The target was a polysaccharide deacetylase from Actinomycetes.

Target sequence: MRQPQLLMTFDDCTVDHWFVHRGVFDDAAARVTFFVSHVDRLTDDETDKLRALQRDGHTIASHGLRHLDGPQYVAQHGLGAYLEHEIEPSIAALADRGLGHRDFAYPFGRHDRATDDVLTARFSWVRTTSARHLDGSATQVLVDLDAPTRVLPARGIDVGRSGVANPDDRGALLVVLDEAARTGAGVCLFAHDIAEWDHGLAQGRNFITPDRLRAVLTAAQERGLTAEGFGVLPD

Starting minibinder, 84 residues: MSLFERFFEKYVDVDEVRRVFGDAPMRLNGDEVLFGSGAPPERQERIRALWAEVRARLEEAAREEGVDIDDVLEHANDLFDLLR

A model of the two together, with the target as the first chain:
Amino acid sequence: MRQPQLLMTFDDCTVDHWFVHRGVFDDAAARVTFFVSHVDRLTDDETDKLRALQRDGHTIASHGLRHLDGPQYVAQHGLGAYLEHEIEPSIAALADRGLGHRDFAYPFGRHDRATDDVLTARFSWVRTTSARHLDGSATQVLVDLDAPTRVLPARGIDVGRSGVANPDDRGALLVVLDEAARTGAGVCLFAHDIAEWDHGLAQGRNFITPDRLRAVLTAAQERGLTAEGFGVLPD
Amino acid sequence: MSLFERFFEKYVDVDEVRRVFGDAPMRLNGDEVLFGSGAPPERQERIRALWAEVRARLEEAAREEGVDIDDVLEHANDLFDLLR
Repeated sequence: MRQPQLLMTFDDCTVDHWFVHRGVFDDAAARVTFFVSHVDRLTDDETDKLRALQRDGHTIASHGLRHLDGPQYVAQHGLGAYLEHEIEPSIAALADRGLGHRDFAYPFGRHDRATDDVLTARFSWVRTTSARHLDGSATQVLVDLDAPTRVLPARGIDVGRSGVANPDDRGALLVVLDEAARTGAGVCLFAHDIAEWDHGLAQGRNFITPDRLRAVLTAAQERGLTAEGFGVLPD
Repeated sequence: MSLFERFFEKYVDVDEVRRVFGDAPMRLNGDEVLFGSGAPPERQERIRALWAEVRARLEEAAREEGVDIDDVLEHANDLFDLLR
């Protein structure tokens, strides 16, 4: 049975907060993935922080240049425009900064067959979401780490995720982690910002608290899951 | 613009929500509202009551338009962009 893995991931561009809270990963011996949007707007300081996170063993990857809804943009402007204006510039901006760009996460979790086809030709792994359909089925986010499926579902763990009943239920997350451990599967999770409760609420953005992040990493460790960045996945 | 934002602007009195929610640090979590540590209990009760009314209104609108309410509410926290 393969060693079960936790693929903990963070989306968007709250680089300062990811960096300030990086001790949570160190304490857990965890490596994670940052899917970064708006790379062309990063300050030199933010870029240096991402490089430091990468040197610490975390994975940096693409979340699109402008955080576009891929299928929506393609419907309006075509696949060629999507690649030219969103995808290729994101890759170039990451590469120009010495940052990883092997993998991608869909903004809003939105994808279709046409976008999957072109993006799996350009990226090794592509992450989506499946938050709304986890009501009693832990297996929807489990991934077979030996299978050739390159488009991965993921469960969101931000505070107040999605507005559906019990989206932040720790019990449901523990069921997912238990099943991954039992079967040797991988589990992909996603969050956005890392912030203390009152600060995160005041910002009005998706976030996980450092304490909850710590609890998730501890729960995974207790079940024998190794927290790894996407960079450990085969090319 | 999210599906939530389109439904919210079309079917909900945004000015009423702005008046009641104000600038309170808060986050929607399904039926629940999560508040910052200093929020007064009476304000919390008013906000919860209004959110329940808004959800009921959006549920009715989603049924009328043949839209899955879970798709509407997926990005409910986008309402805070509309209140700014």

Every structure and outcome here was predicted by computation, and none was confirmed by experiment.

## Design 1

The swaps R27Y, L73I, H75Y and R84K were flagged for a large loss of predicted affinity against the starting binder, the first reference. Binder R27, on the first strand, had hydrogen-bonded to target N206 and the backbone of V159, G204 and R205, while the other changed residues only grazed the target. The variant could not be placed confidently. Tyrosine lacks arginine's spread of hydrogen-bond donors, making R27Y the likeliest cause.

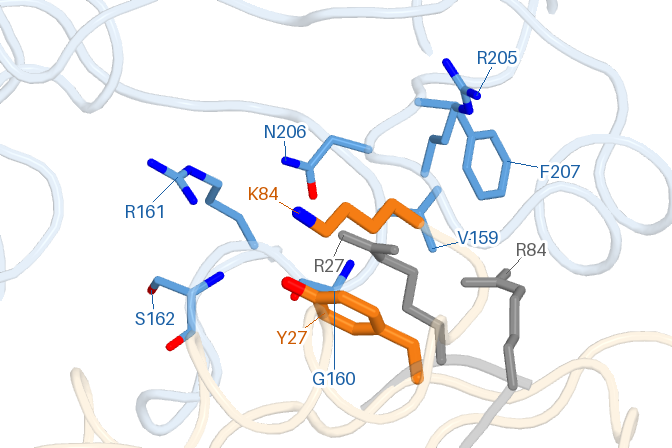
R27Y and R84K laid onto the reference pose, with old side chains gray, new ones orange and target residues, including V159, R205 and N206, blue. These views use one predicted model apiece and draw its polar contacts as dashes; a bond that most other predictions lack is treated as absent in the text.

## Design 2

Introducing N29L and L34F brought a steep decline in predicted binding. On the binder's strands, N29 had rested against target G160, and L34 against target W197. No reliable pose emerged. Leucine may have suited the polar backbone around G160 poorly, or phenylalanine may have crowded the tryptophan.

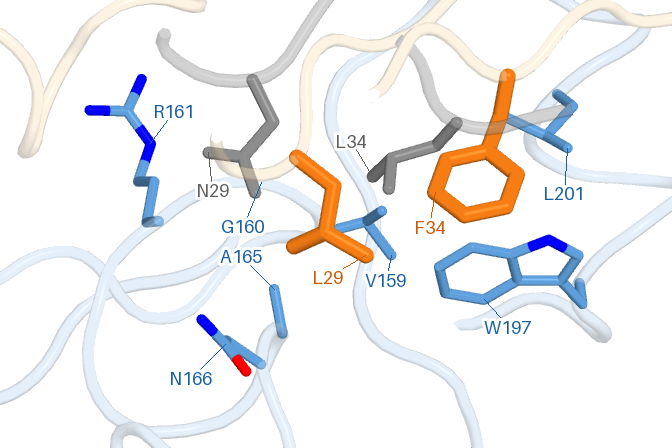
N29L and L34F, with target residues including G160 and W197.

## Design 3

In the L34S and N77D variant, modelled binding was far weaker than in the reference. Its placement was uncertain, but serine offers little of the nonpolar surface that binder L34 had laid against target W197. N77D, in the last helix, also put a negative charge where the binder had brushed target G160.

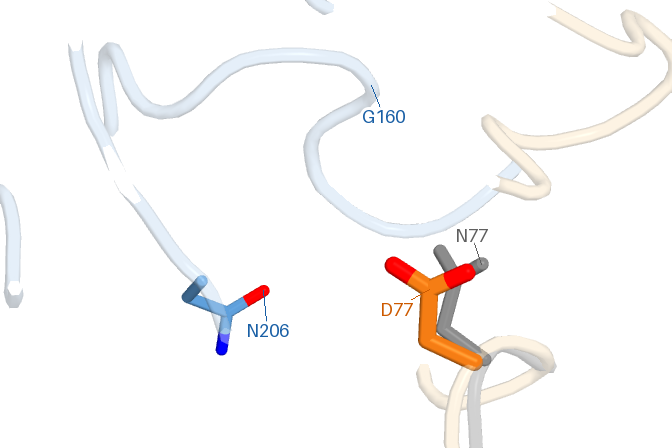
N77D overlaid on the reference pose, with target G160 and N206.

## Design 4

R27Y and G30Y produced much looser predicted binding than the reference. Binder G30, in a loop, had made a backbone-to-backbone hydrogen bond with target G163. Glycine permits bends and close approaches that tyrosine resists, so this pair may have disturbed both that bond and the R27 network. No dependable pose was available to check this.

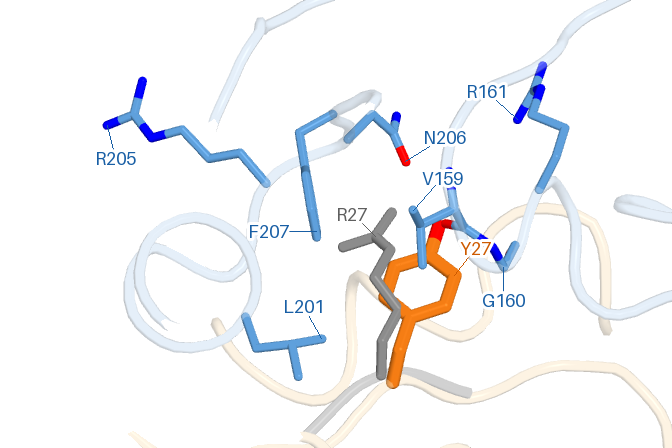
R27Y laid onto the reference pose, with target V159, L201, R205 and N206 among the residues drawn.

## Design 5

With D70Q and R84S, the binder was predicted to rank far below the reference. Binder D70 had only skimmed target V164, and R84 had skimmed target Q203 and G204. Each swap removed a charge and the variant had no settled placement, but such light contacts did not explain the loss.

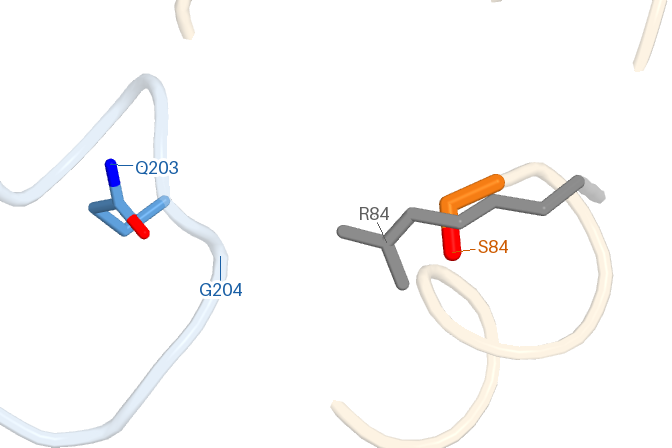
R84S superimposed on the reference pose, beside target Q203 and G204.

## Design 6

The variant carrying N29Q and H75D came out about level with the reference in predicted binding. The longer Q29 still lay against target G160 and also reached A165, hydrogen-bonding to its backbone. Binder D75 traded a faint contact with target F108 for a salt bridge to R161. Elsewhere, binder R27 gained packing against target F207, while binder F35 lost its backbone hydrogen bond to target W197. Gains and losses may have cancelled, and neither swap was kept.

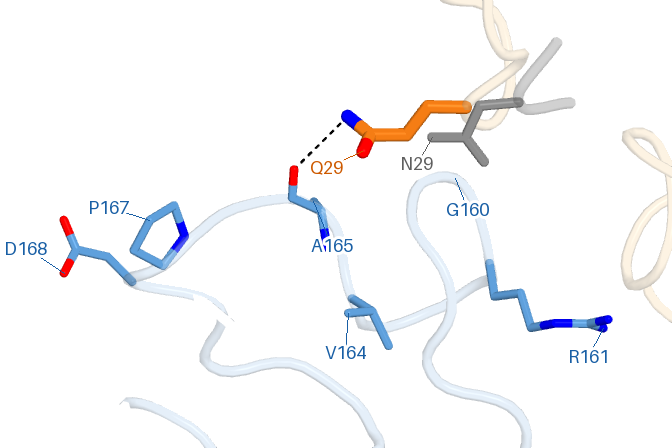
N29Q, with target residues including G160, A165 and D168.

## Design 7

M26L, L28K, L34T and G36L were flagged for a large drop in computed affinity. Binder M26 had lightly touched target L201, L28 had touched G160, and G36 had sat close to W197, D198 and L201. The new complex was poorly defined. Threonine may have covered W197 less well than L34 did, and leucine may not have fitted in the glycine's place.

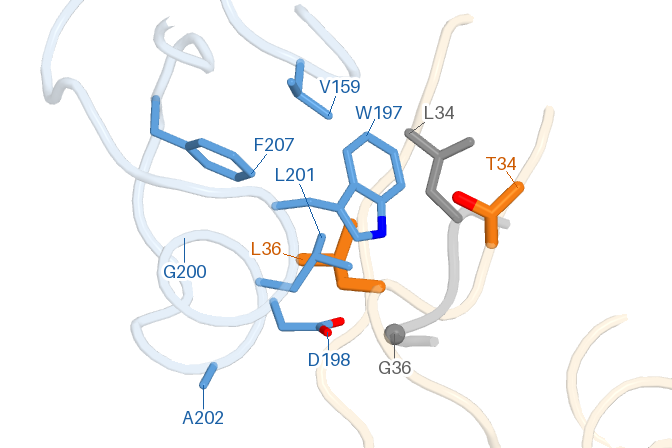
L34T and G36L overlaid on the reference pose, near target W197, D198 and L201.

## Design 8

Introducing M26F, R27Q, N29V and E74G gave a decline in predicted binding, though a milder one than the earlier losses. Binder E74 had formed a salt bridge with target R132, which glycine cannot do, and glutamine lacks the reach and charge of R27. The other swaps altered residues beside target L201 and G160. With no trustworthy pose, the smaller penalty went unexplained.

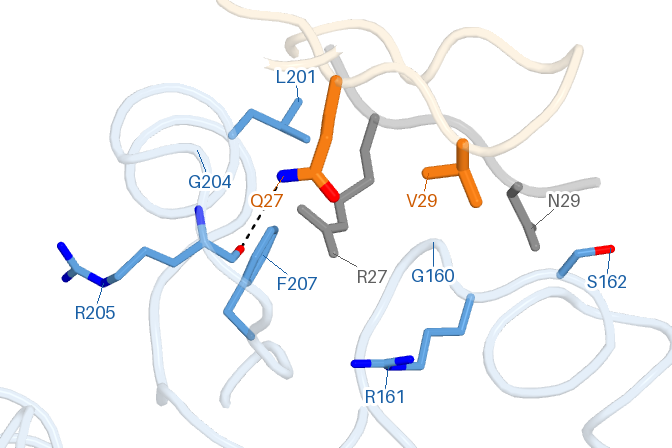
R27Q and N29V, with target residues including G160, G204 and R205.

## Design 9

In the G36N and S37H variant, the predicted hold on the target was far weaker than the reference's. Binder S37 had hydrogen-bonded to target D198 through both its backbone and its side chain. The variant found no clear position, suggesting that this loop needed small residues to approach the helix bearing D198.

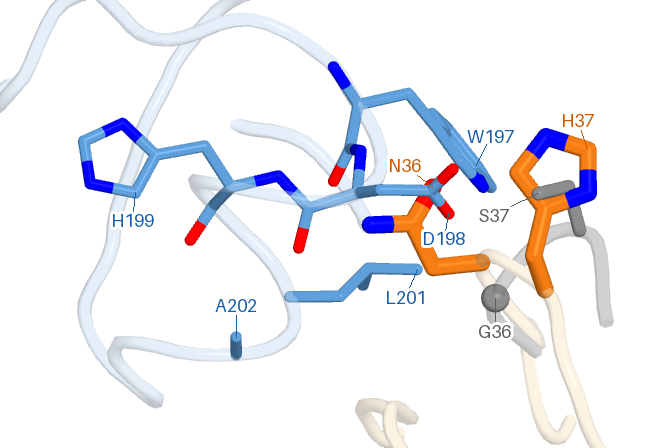
G36N and S37H laid onto the reference pose, by target W197, D198 and L201.

## Design 10

Compared with the reference, P25R and L28I produced much looser modelled binding. Binder P25 had nestled against target L201 and A202, a nonpolar patch that plausibly suited its compact ring better than a long, charged arginine. L28 had only grazed target G160, but its swap could not be cleared of blame, and the new contacts remained uncertain.

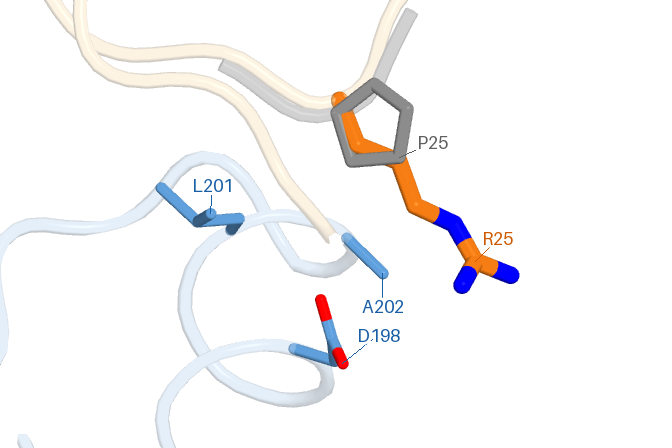
P25R, with target D198, L201 and A202.

## Design 11

With D70L, L73A, E74D and H75M, the binder fell far below the reference in expected affinity. These residues lay in or just after the fourth helix, and only E74 had made a firm contact, its salt bridge to target R132. Aspartate kept the charge but may have fallen short of the arginine, although no reliable pose showed this.

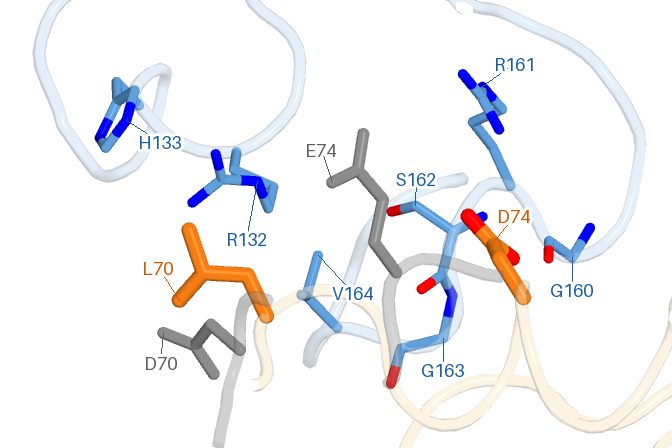
E74D and D70L overlaid on the reference pose, with target residues including R132 and V164.

## Design 12

The combination of M26L, N29Q, S37V and N77Q was predicted to bind far more loosely than the reference. It could not be positioned with confidence. N29Q had been tolerated in design 6, and binder M26 and N77 had made only glancing contacts. Suspicion therefore fell first on S37V, which removed the hydroxyl that bonded to target D198.

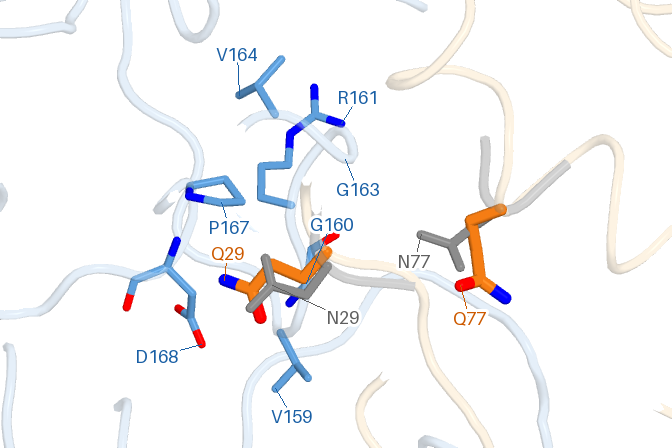
N29Q and N77Q superimposed on the reference pose, near target G160, R161 and D168.

## Design 13

R27E and H75Q were flagged for a severe loss of predicted affinity. No convincing complex formed in the model. Binder H75 had scarcely reached target F108, so the charge reversal at position 27 was the likelier cause: backbone carbonyl oxygens accept hydrogen bonds from arginine but tend to repel glutamate.

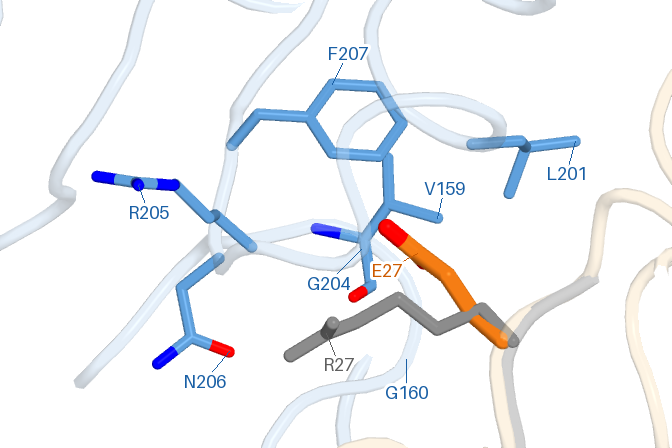
R27E laid onto the reference pose, among target V159, G204, R205 and N206.

## Design 14

Introducing R27I and N29L led to a sharp decline in computed binding. Both swaps replaced polar binder side chains facing the target's loops, around G160 and N206, with hydrocarbon that cannot hydrogen-bond. The pose was again unresolved, consistent with a surface that needed polar partners here.

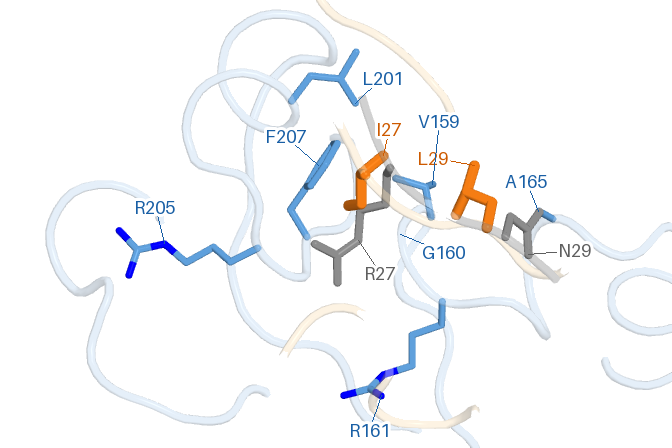
R27I and N29L, with target residues including V159, G160 and R205.

## Design 15

In the M26G and D81E variant, predicted binding was stronger than in the reference. Binder position 26 still only brushed target L201, while the longer E81 just reached target Q203 and G204, where D81 had made no steady contact.

The pose also shifted. Binder R27 gained a hydrogen bond to the backbone of target G160, G30 a backbone-to-backbone bond with target R161, and the L73 backbone a bond to target S162. This reseating may have explained the gain, though neither swap was tested alone. Both were carried into the new reference.

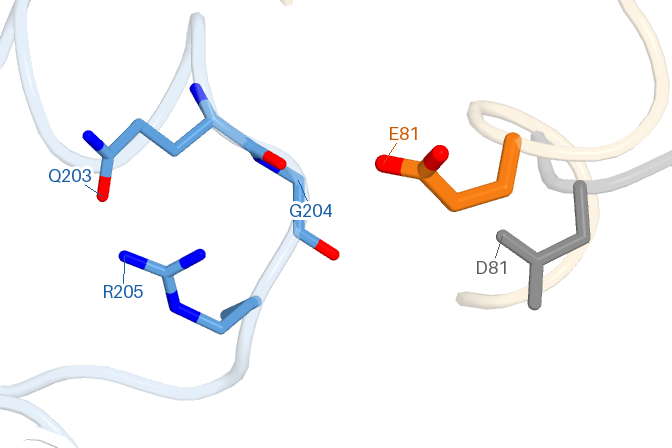
D81E, with target Q203, G204 and R205.

## Design 16

G26M, L28F, R48E and A56E produced tighter predicted binding than that reference. The restored M26 grazed target L201, and F28, like the leucine before it, lightly touched target G160, R161 and S162. Binder positions 48 and 56, in the third helix, made no steady contact before or after.

The differences appeared elsewhere, suggesting an indirect effect. Binder H75 hydrogen-bonded to the backbone of target F108, D78 bonded to target N206, and E81 settled against target R205, while R27 lost its bond to target G160. This design became the reference, showing that the improvement did not require glycine at position 26.

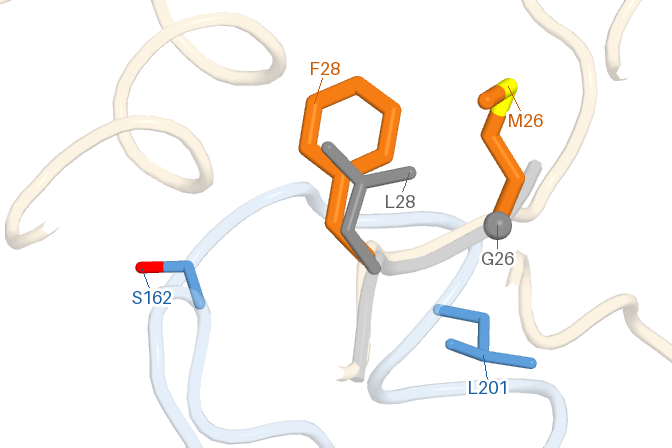
L28F and G26M, with target S162 and L201.

## Design 17

With G36I and N77Q, the binder was predicted to rank far below the reference. Binder N77 had by now been hydrogen-bonding to the backbone of target G160, and G36 still lay close to target W197, D198 and L201. The variant's placement was unreliable. Glutamine's extra length may have spoiled that bond, or isoleucine may have crowded the target helix.

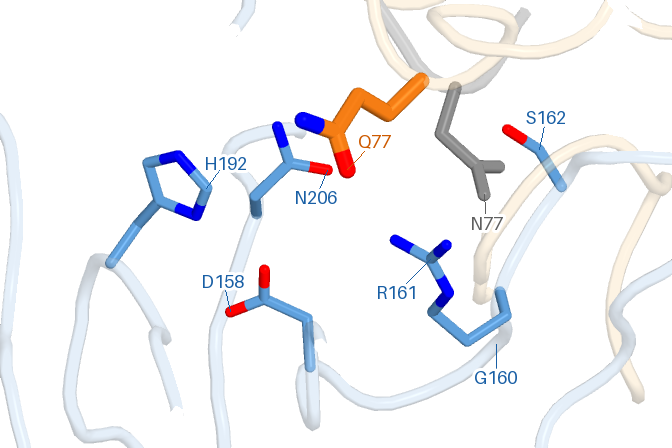
N77Q overlaid on the reference pose, with target residues including G160, R161 and S162.

## Design 18

The variant carrying A39M and Q44K came out tighter than the reference in predicted binding, and both swaps were kept. Neither binder position, one in a loop and one in the third helix, touched the target steadily before or after.

Binder D70 gained packing against target R132, and N77 a hydrogen bond to the backbone of target R161. Meanwhile, the bonds from binder G30, L73 and H75 to target R161, S162 and F108, respectively, disappeared. These mixed changes did not clearly explain the gain.

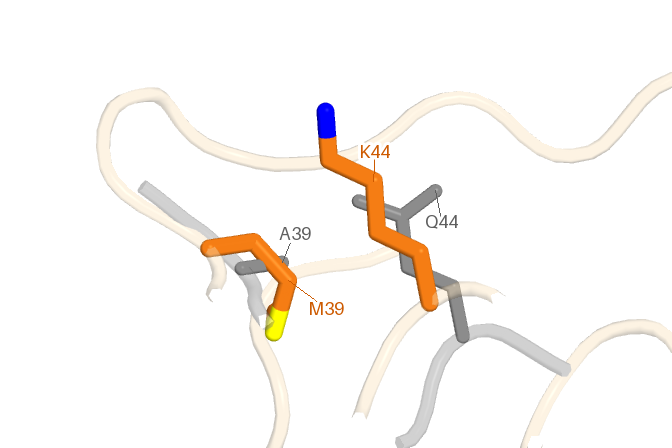
A39M and Q44K, with no target residue close enough to be drawn.

## What the predictions favored

Design 18 was the best overall, with far better predicted binding than the start and a confidently modelled interface. It carried L28F, A39M, Q44K, R48E, A56E and D81E.

Final sequence: MSLFERFFEKYVDVDEVRRVFGDAPMRFNGDEVLFGSGMPPERKERIEALWAEVRERLEEAAREEGVDIDDVLEHANDLFELLR

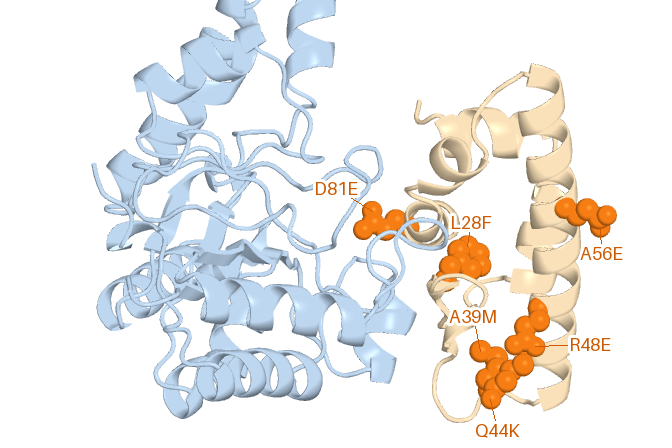
The whole final complex, with the target pale blue, the binder pale orange and side chains that differ from the start as orange spheres.

The predictions favored a binder that supplied hydrogen bonds to the backbone of the target's loops. Arginine at binder position 27 was central, finally bonding to target N206 and the backbone of V159, R161 and R205 while lying against L201 and F207. Amide side chains at binder positions 29 and 77 and glycine at 30 extended this network to target D168, R161, S162 and G163.

Along the target helix, the favored binder residues were proline at 25 against L201 and A202, leucine at 34 against W197, glycine at 36, and serine at 37 bonding to D198. Nonpolar binder residues F28, W51 and L73 covered target V164. Acidic side chains suited target R132, whose salt bridge partner was binder E74 at the start and D68 and D71 at the end. Near the binder's C-terminus, F80 and E81 rested against target G204 and R205, and R84 bonded to the backbone of target L201 and A202.

The predictions argued against replacing binder R27, L34 or S37, enlarging G30 or G36, making position 29 nonpolar, or altering N77, and with less evidence against disturbing P25, D70, E74 or R84. Because swaps always came in groups, each warning was an inference. The designs predicted to improve left the main contact residues intact and changed positions at the edge of the interface or away from it.